Designing a minibinder against FliJ

The target is the flagellar export protein FliJ from Sulfuriflexus.

Target sequence: MTKSERLKPVAQIAESREREAARIMAEQQQHLEQQIQRLEELRNYRSEYAQRMQDAGCQGIDAGQMVEYGNFIRRLDEGAQFQLQKIEEARRLLDIRTREWRALHTKTEALNKVVDRFQNNERHLSDRREQNENDERAQYRRRDFHDK

Starting binder sequence: PSAEEVREALESGRRSLRTTPDTPAQREKKRDLTLLVEQLERSNDERMKEITIYLIKLIMEMMQ

Here is the predicted structure of the unmutated complex.
Amino acid sequence: MTKSERLKPVAQIAESREREAARIMAEQQQHLEQQIQRLEELRNYRSEYAQRMQDAGCQGIDAGQMVEYGNFIRRLDEGAQFQLQKIEEARRLLDIRTREWRALHTKTEALNKVVDRFQNNERHLSDRREQNENDERAQYRRRDFHDK
Amino acid sequence: PSAEEVREALESGRRSLRTTPDTPAQREKKRDLTLLVEQLERSNDERMKEITIYLIKLIMEMMQ
């Protein structure tokens, strides 16, 4: 069994691990993007509610509804702070997954380069053996002519 | 939001109110959740329903 044949399964395992790490990293990136979008939505909702409260005050809505809207506005600010914390956590986790992927990618590239080098060397040596064997057979055939 | 989304949010919110202990740390969040559930029940505005459902889910996450 050649060196390349023994090493190729190791490289294939590294490739599989790299692909899995890339998938996990992509899922974490999507999660981060979703959390950022949720914060943007919350900020847009807050602006919308602030405008609606101003308009409703001009149209004389009842006092109970005004209190409920005020409580909503305050809770949206608390929600925004909570959402910012979730974004920071998601960014930290993405950084971790990115580093994990990068390490595996580097290992996969290194292993593939070694396999390629072994295959090229083995092909070169095989070609030399075939040429030597052909030359030896031709020499053997000439010798048979002479002995007879 | 769909009628099923509204019903699910209401049921989830009510369940969280029943199952979460009434500690000082959770009391304010439970009050907020109660107000949000009531608002969702009364809301006729599709946009308001959407925002209220989002906030219900957010408060429930903070309670965990």
């Amino acid at each position: 069994m050649t060196k390349s044949e023994r090493l190729k399964p190791v490289a294939q395992i590294a490739e599989s691990r790299e692909r899995e790490a890339a998938r996990i990293m992509a899922e974490q990136q999507q999660h981060l993007e979703q959390q950022i979008q949720r914060l943007e939505e919350l900020r847009n909702y807050r602006s919308e509610y602030a405008q609606r409260m101003q308009d409703a005050g001009c149209q004389g809505i009842d006092a109970g509804q005004m209190v409920e809207y005020g409580n909503f506005i305050r809770r949206l600010d608390e929600g925004a702070q909570f959402q910012l914390q979730k974004i920071e956590e998601a960014r930290r986790l993405l950084d971790i997954r990115t580093r994990e992927w990068r390490a595996l990618h580097t290992k996969t590239e290194a292993l593939n380069k070694v396999v390629d080098r072994f295959q090229n060397n083995e092909r070169h040596l095989s070609d030399r053996r075939e040429q030597n064997e052909n030359d030896e057979r031709a020499q053997y055939r000439r010798r048979d002519f002479h002995d007879k | 939001p769909s009628a099923e989304e509204v019903r699910e949010a209401l049921e989830s919110g009510r369940r969280s109110l029943r199952t979460t202990p009434d500690t000082p740390a959770q009391r304010e969040k439970k009050r907020d959740l109660t107000l949000l559930v009531e608002q969702l029940e009364r809301s006729n505005d599709e946009r308001m329903k959407e925002i209220t459902i989002y906030l219900i889910k957010l408060i429930m996450e903070m309670m965990q």

All structures and binding changes here are computed from modelled interfaces, and none is measured.

1. Per the model, L36->I + Y54->F probably enhances recognition of the target by a large margin. On the binder's third helix, Y54 lies against target R38 and L42 and hydrogen bonds to the R38 backbone. Phenylalanine gives up that bond and rests against target E41, L42 and Y45. On the second helix, I36 keeps the leucine's contact with target F72 and also reaches R75. Binder I51 now meets target F72, and binder M62 meets target E78. Broader packing plausibly outweighs the lost hydrogen bond, although neither replacement can be credited alone. Both are carried forward in the parent sequence, the best design so far.

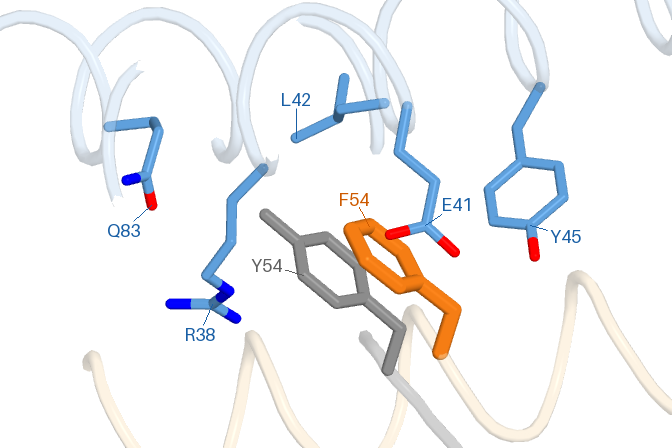
Binder Y54->F beside target R38, E41, L42 and Y45, with the old side chain in gray, the new one in orange and target residues in blue. Only one of the repeated predictions is pictured each time, with dashes for its possible hydrogen bonds; the text counts only contacts that most of the models share.

2. For L35->A, the prediction is a better binder. Position 35 is on the binder's second helix, at the edge of the interface, where leucine and alanine alike only graze target R75. Alanine favors helices and exposes less hydrophobic surface, either of which might help, but the contacts do not explain the gain. A35 joins the parent sequence.

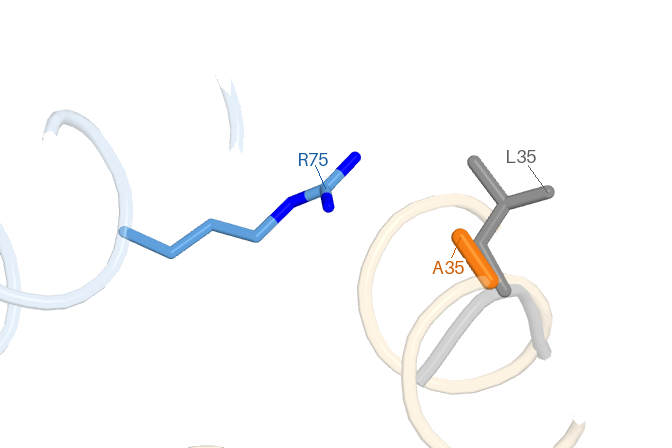
Binder L35->A near target R75.

3. With E50->V + L55->F, the predicted outcome is a large loss of affinity. Both positions are on the binder's third helix. In the parent sequence, E50 hydrogen bonds to target Y45, and L55 nestles against target F72, R75 and L76. The model cannot place the new design reliably, so there are no new contacts to compare. Valine cannot make the hydrogen bond and is a poorer helix former, while phenylalanine may be too bulky for the leucine's space. Either could be responsible, and neither is kept.

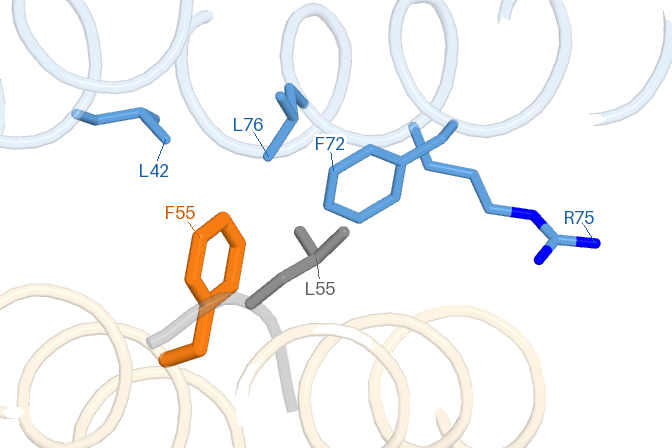
Binder L55->F among target L42, F72, R75 and L76.

4. If the binder is given D45->N + L58->A, it will likely bind the target far worse. Binder D45, in the loop before the third helix, forms a salt bridge with target R52. Asparagine has a similar shape but no charge, and it finds no lasting partner. On the third helix, L58 touches target L42, G79 and F82, whereas alanine reaches only F82. The salt bridge from binder K29 to target E78 also disappears, as does some packing by binder R47 and I51. The design gives up a charge pair and hydrophobic contact together, so their separate costs are unknown. The parent sequence stands.

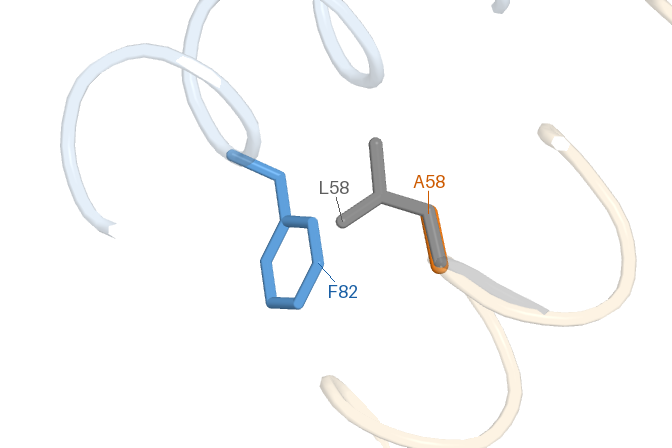
Binder L58->A beside target F82, with the old binder laid onto the new pose.

5. In the model, R47->S behaves as a severely compromised binder. Near the start of the binder's third helix, R47 lies along target Y45, E48 and R52 and forms a salt bridge with E48. Arginine suits this site because its long chain offers packing surface and its tip carries a positive charge. Serine supplies neither, holds no consistent contact with the target, and leaves the binder sitting differently. Since only one residue changes, we can infer that R47 helps anchor this end of the interface. It stays.

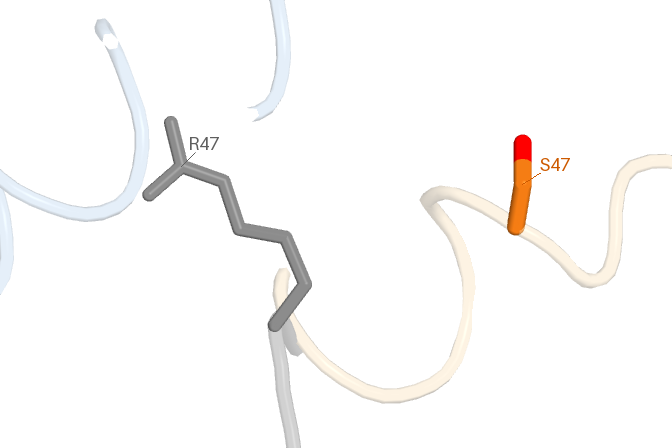
Binder R47->S, with the old binder laid onto the new pose and no target residue near enough to be drawn.

6. According to the model, L58->M probably leaves recognition of the target intact. Methionine keeps the leucine's contacts with target G79 and F82 but loses L42, while nearby binder F54 picks up target R38. Glycine has no side chain, so target G79 leaves a shallow hollow on its helix, and a flexible hydrophobic residue seems to cover it about as well as leucine does. With no clear gain, the parent sequence keeps L58.

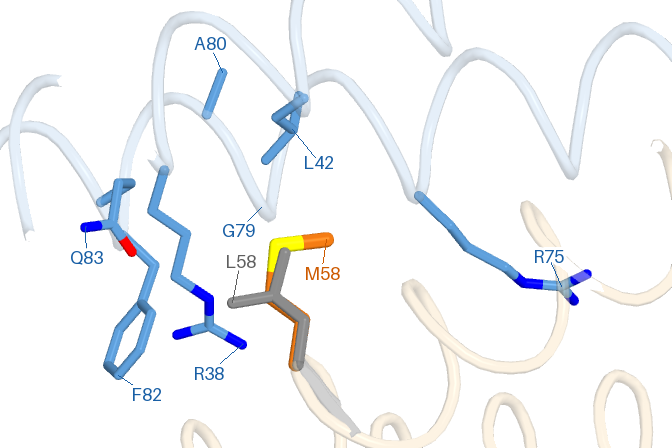
Binder L58->M near target R38, L42, G79 and F82.

7. The replacement I51->A is predicted to be a neutral change. On the binder's third helix, I51 contacts target Y45, E48 and F72, and alanine retains only Y45. Binder R47, E50 and M62 lose their respective contacts with target R52, Y45 and E78, while binder Q39 gains a hydrogen bond to target Y49. That bond may compensate, or the isoleucine may contribute little in the first place. A residue can sit in an interface without being essential to it. The parent sequence is unchanged.

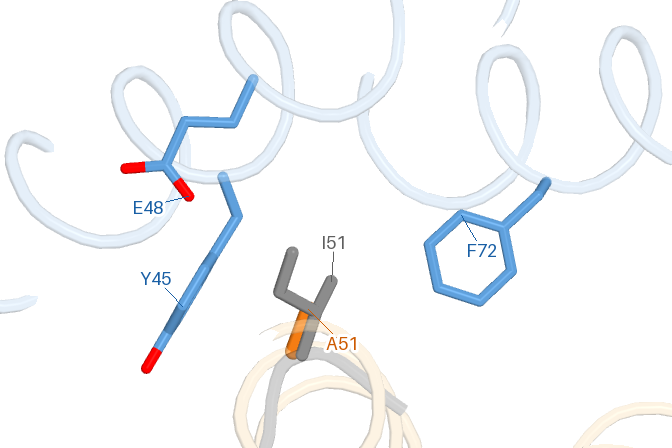
Binder I51->A facing target Y45, E48 and F72.

8. For I51->M, the predicted outcome is essentially no change in affinity. The longer side chain keeps target Y45 and E48, leaves F72, and extends to Y49 and R52. Binder L55 meanwhile loses touch with target L76. Alanine, isoleucine and methionine thus fare alike at binder position 51, which suggests a site with no strict size requirement. I51 remains in the parent sequence.

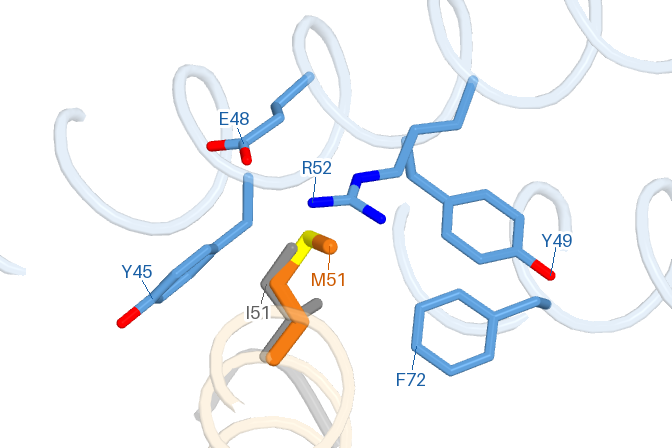
Binder I51->M among target Y45, E48, Y49, R52 and F72.

9. Given D45->P, the binder will likely bind the target much worse. The replacement removes the loop's salt bridge to target R52, and the model finds no dependable arrangement for the complex. Design 4 also removes this charge and also fares badly, which supports a role for the aspartate. However, proline restricts the backbone and lacks an amide hydrogen, so a distorted loop could contribute too. D45 is retained.

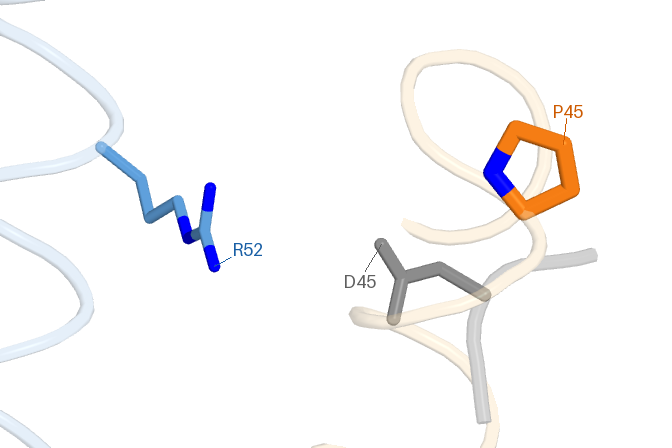
Binder D45->P near target R52.

10. The design E28->F + L58->F behaves computationally as a much weaker binder. In the parent sequence, E28 on the second helix forms a salt bridge with target R74, although it also lies near the negative E78. Phenylalanine there makes no persistent target contact. At position 58, the ring keeps target L42 and F82, adds R38 and Q83, and loses G79. The binder moves on the target, and its K29 and M62 both part from target E78. The lost salt bridges or a poorly fitting ring could each explain the result. Both replacements are dropped.

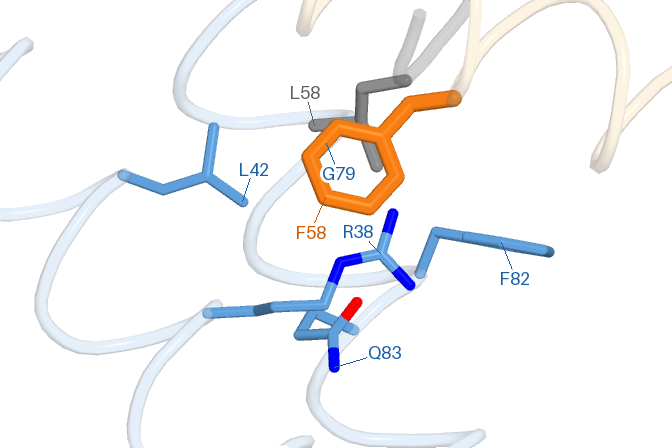
Binder L58->F among target R38, L42, G79, F82 and Q83.

11. Per the model, D32->A + I51->V probably impairs recognition of the target. On the binder's second helix, D32 forms salt bridges with target R74 and R75, while sitting near the similarly charged E78. Alanine gives these up and touches F82 instead. V51 keeps target Y45 and F72 but loses E48. The binder repositions, bringing its K29 against target F82 and its A35 and Q39 against R75. Its E28 and K29 lose their salt bridges, and I36 leaves target F72. Because position 51 tolerates other sizes, the likelier cause is that alanine at 32 offers too little in return for the lost charge pairs. The parent sequence stands.

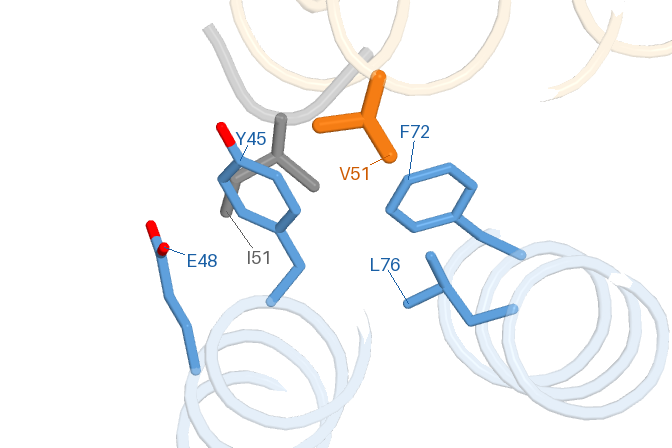
Binder I51->V near target Y45, E48, F72 and L76.

12. With D32->F + I51->G, the prediction is a better binder. The salt bridges of D32 again disappear, but phenylalanine spreads across target R75, E78, G79 and F82. An aromatic ring can cover the hollow at G79 and lean on the surrounding side chains without putting a negative charge beside E78. G51 only brushes target Y45 and F72. The binder settles into a new position, where its K29 meets target F82 and its D45 adds packing and a hydrogen bond with target Y49. As in design 11, E28 and K29 lose their salt bridges and I36 leaves target F72. The ring is the more plausible source of the gain, though this pair alone cannot establish that. Both replacements enter the parent sequence.

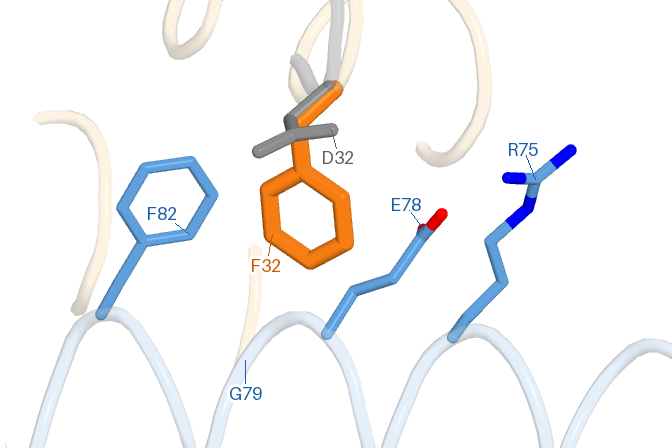
Binder D32->F against target R75, E78, G79 and F82, with the old binder laid onto the new pose.

13. For F54->R + L55->W, the predicted outcome is a steep loss of affinity. In the current parent sequence, F54 rests on target R38, E41 and L42, and L55 fits against target L42, R75 and L76. The new design yields no trustworthy docking. Arginine would bring a positive charge near target R38, and tryptophan may overfill the leucine's site. Crowding at 55 would also fit design 3, but both designs carry a second replacement, so this remains an inference. F54 and L55 stay.

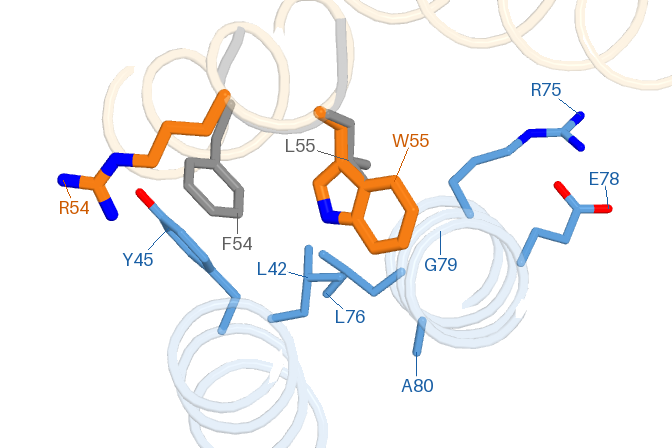
Binder F54->R + L55->W near target L42, Y45, R75 and L76, with the variant laid onto the earlier design's pose.

14. If the binder receives R47->S + L55->S, it will likely bind the target far worse. R47 lies against target Y45, E48 and Y49, with its salt bridge to E48. S47 instead makes hydrogen bonds with target Y49 and R52, while S55 scarcely reaches the target L42 and L76 that leucine contacts. Binder G51 gains a backbone hydrogen bond to target Y49 and binder F54 meets target Y45, but binder D45 loses both Y49 and R52. The new hydrogen bonds apparently cannot repay the lost salt bridges and hydrophobic packing. Since R47->S is already costly in design 5, the share due to S55 is uncertain. Neither is kept.

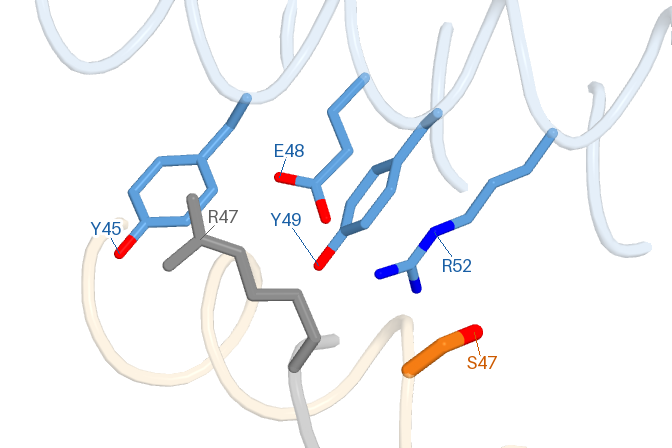
Binder R47->S near target Y45, E48, Y49 and R52.

15. On its own, L58->F behaves in the model as a compromised binder. Leucine now contacts target L42 and Q83. Phenylalanine keeps both and adds R38 and G79, including a backbone hydrogen bond with R38. Elsewhere, binder S43 and R47 gain hydrogen bonds to target E68 and Y49, respectively. However, binder F32 loses target G79, Q39 loses F72, D45 loses its hydrogen bond to Y49, and R47 approaches the positive target R52. The rigid ring seems to win its own contacts at the expense of others, possibly by competing with F32 for the hollow at G79. L58 is retained.

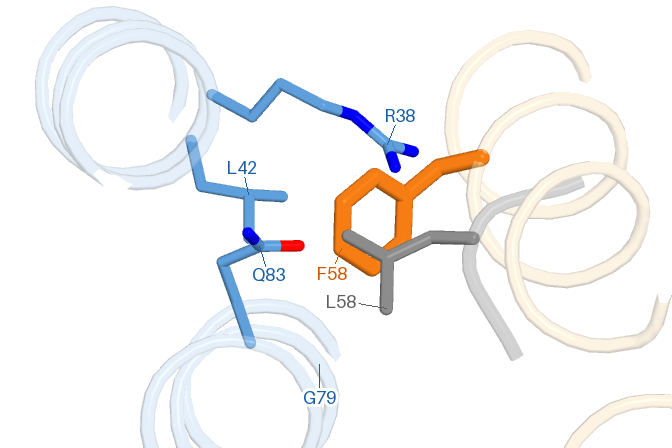
Binder L58->F among target R38, L42, G79 and Q83.

16. According to the model, G51->I + L58->M probably leaves recognition of the target intact. The restored isoleucine meets target Y45, Y49 and F72, and methionine keeps target L42 while exchanging Q83 for G79. Binder F54 gains target Y45, but binder R47 loses it, and binder L55 loses target L42 and R75. Packing appears to be redistributed with no net benefit, and the parent sequence stands. Notice that this design differs from design 6 only in having F32 for D32. Each roughly matches its own parent, and the later parent is predicted to be better, which indirectly credits F32 with the gain in design 12.

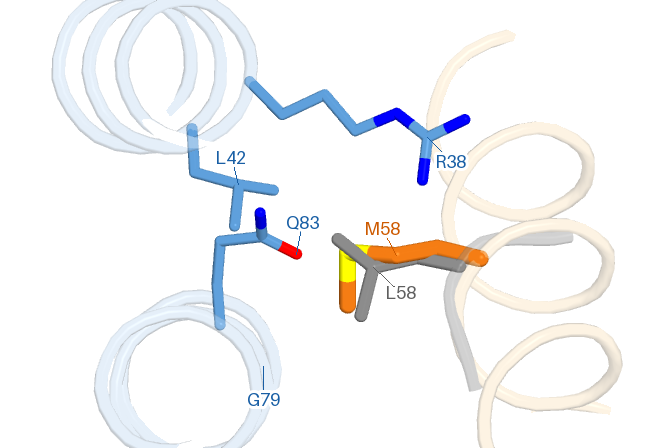
Binder L58->M near target R38, L42, G79 and Q83.

The best design overall is design 12, which carries D32->F + L35->A + L36->I + I51->G + Y54->F relative to the start. It is predicted to bind far better than the starting sequence, and its interface is modelled with confidence.

Final binder sequence: PSAEEVREALESGRRSLRTTPDTPAQREKKRFLTAIVEQLERSNDERMKEGTIFLIKLIMEMMQ

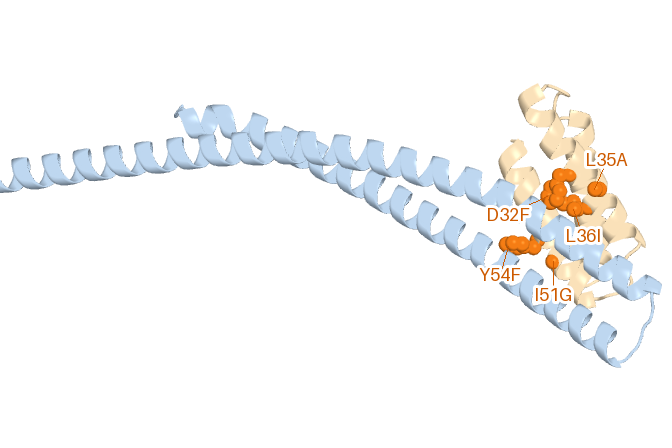
The whole final complex, with the target in pale blue, the binder in pale orange and the side chains that differ from the start as orange spheres.

What does FliJ want from a binder? The predictions favor a hydrophobic face spanning two helical stretches of the target, with complementary charges at its ends. At one end, binder D45 pairs with target R52 and binder R47 with target E48, while binder M48 lies among target Y49, E68, Y69 and F72. At the other, binder E61 pairs with target R38 and K86, and binder I59 and M62 lean on target F82. Positions 48, 59, 61 and 62 are never varied, so their importance rests on modelled contacts alone.

In the middle, the predictions favor an aromatic ring at binder position 32, covering target G79 between R75, E78 and F82. They also favor phenylalanine at 54 together with isoleucine at 36, leucine at 55 against target L42 and L76, and leucine or methionine at 58. Alanine is preferred to leucine at the peripheral position 35, and position 51 accepts a range of sizes.

The predictions argue most directly against serine at binder position 47, proline at 45 and phenylalanine at 58. With less certainty, because the evidence comes from paired replacements, they also discourage asparagine at 45, alanine at 32 or 58, phenylalanine at 28, valine at 50, arginine at 54, and either a bulky ring or a small polar side chain at 55.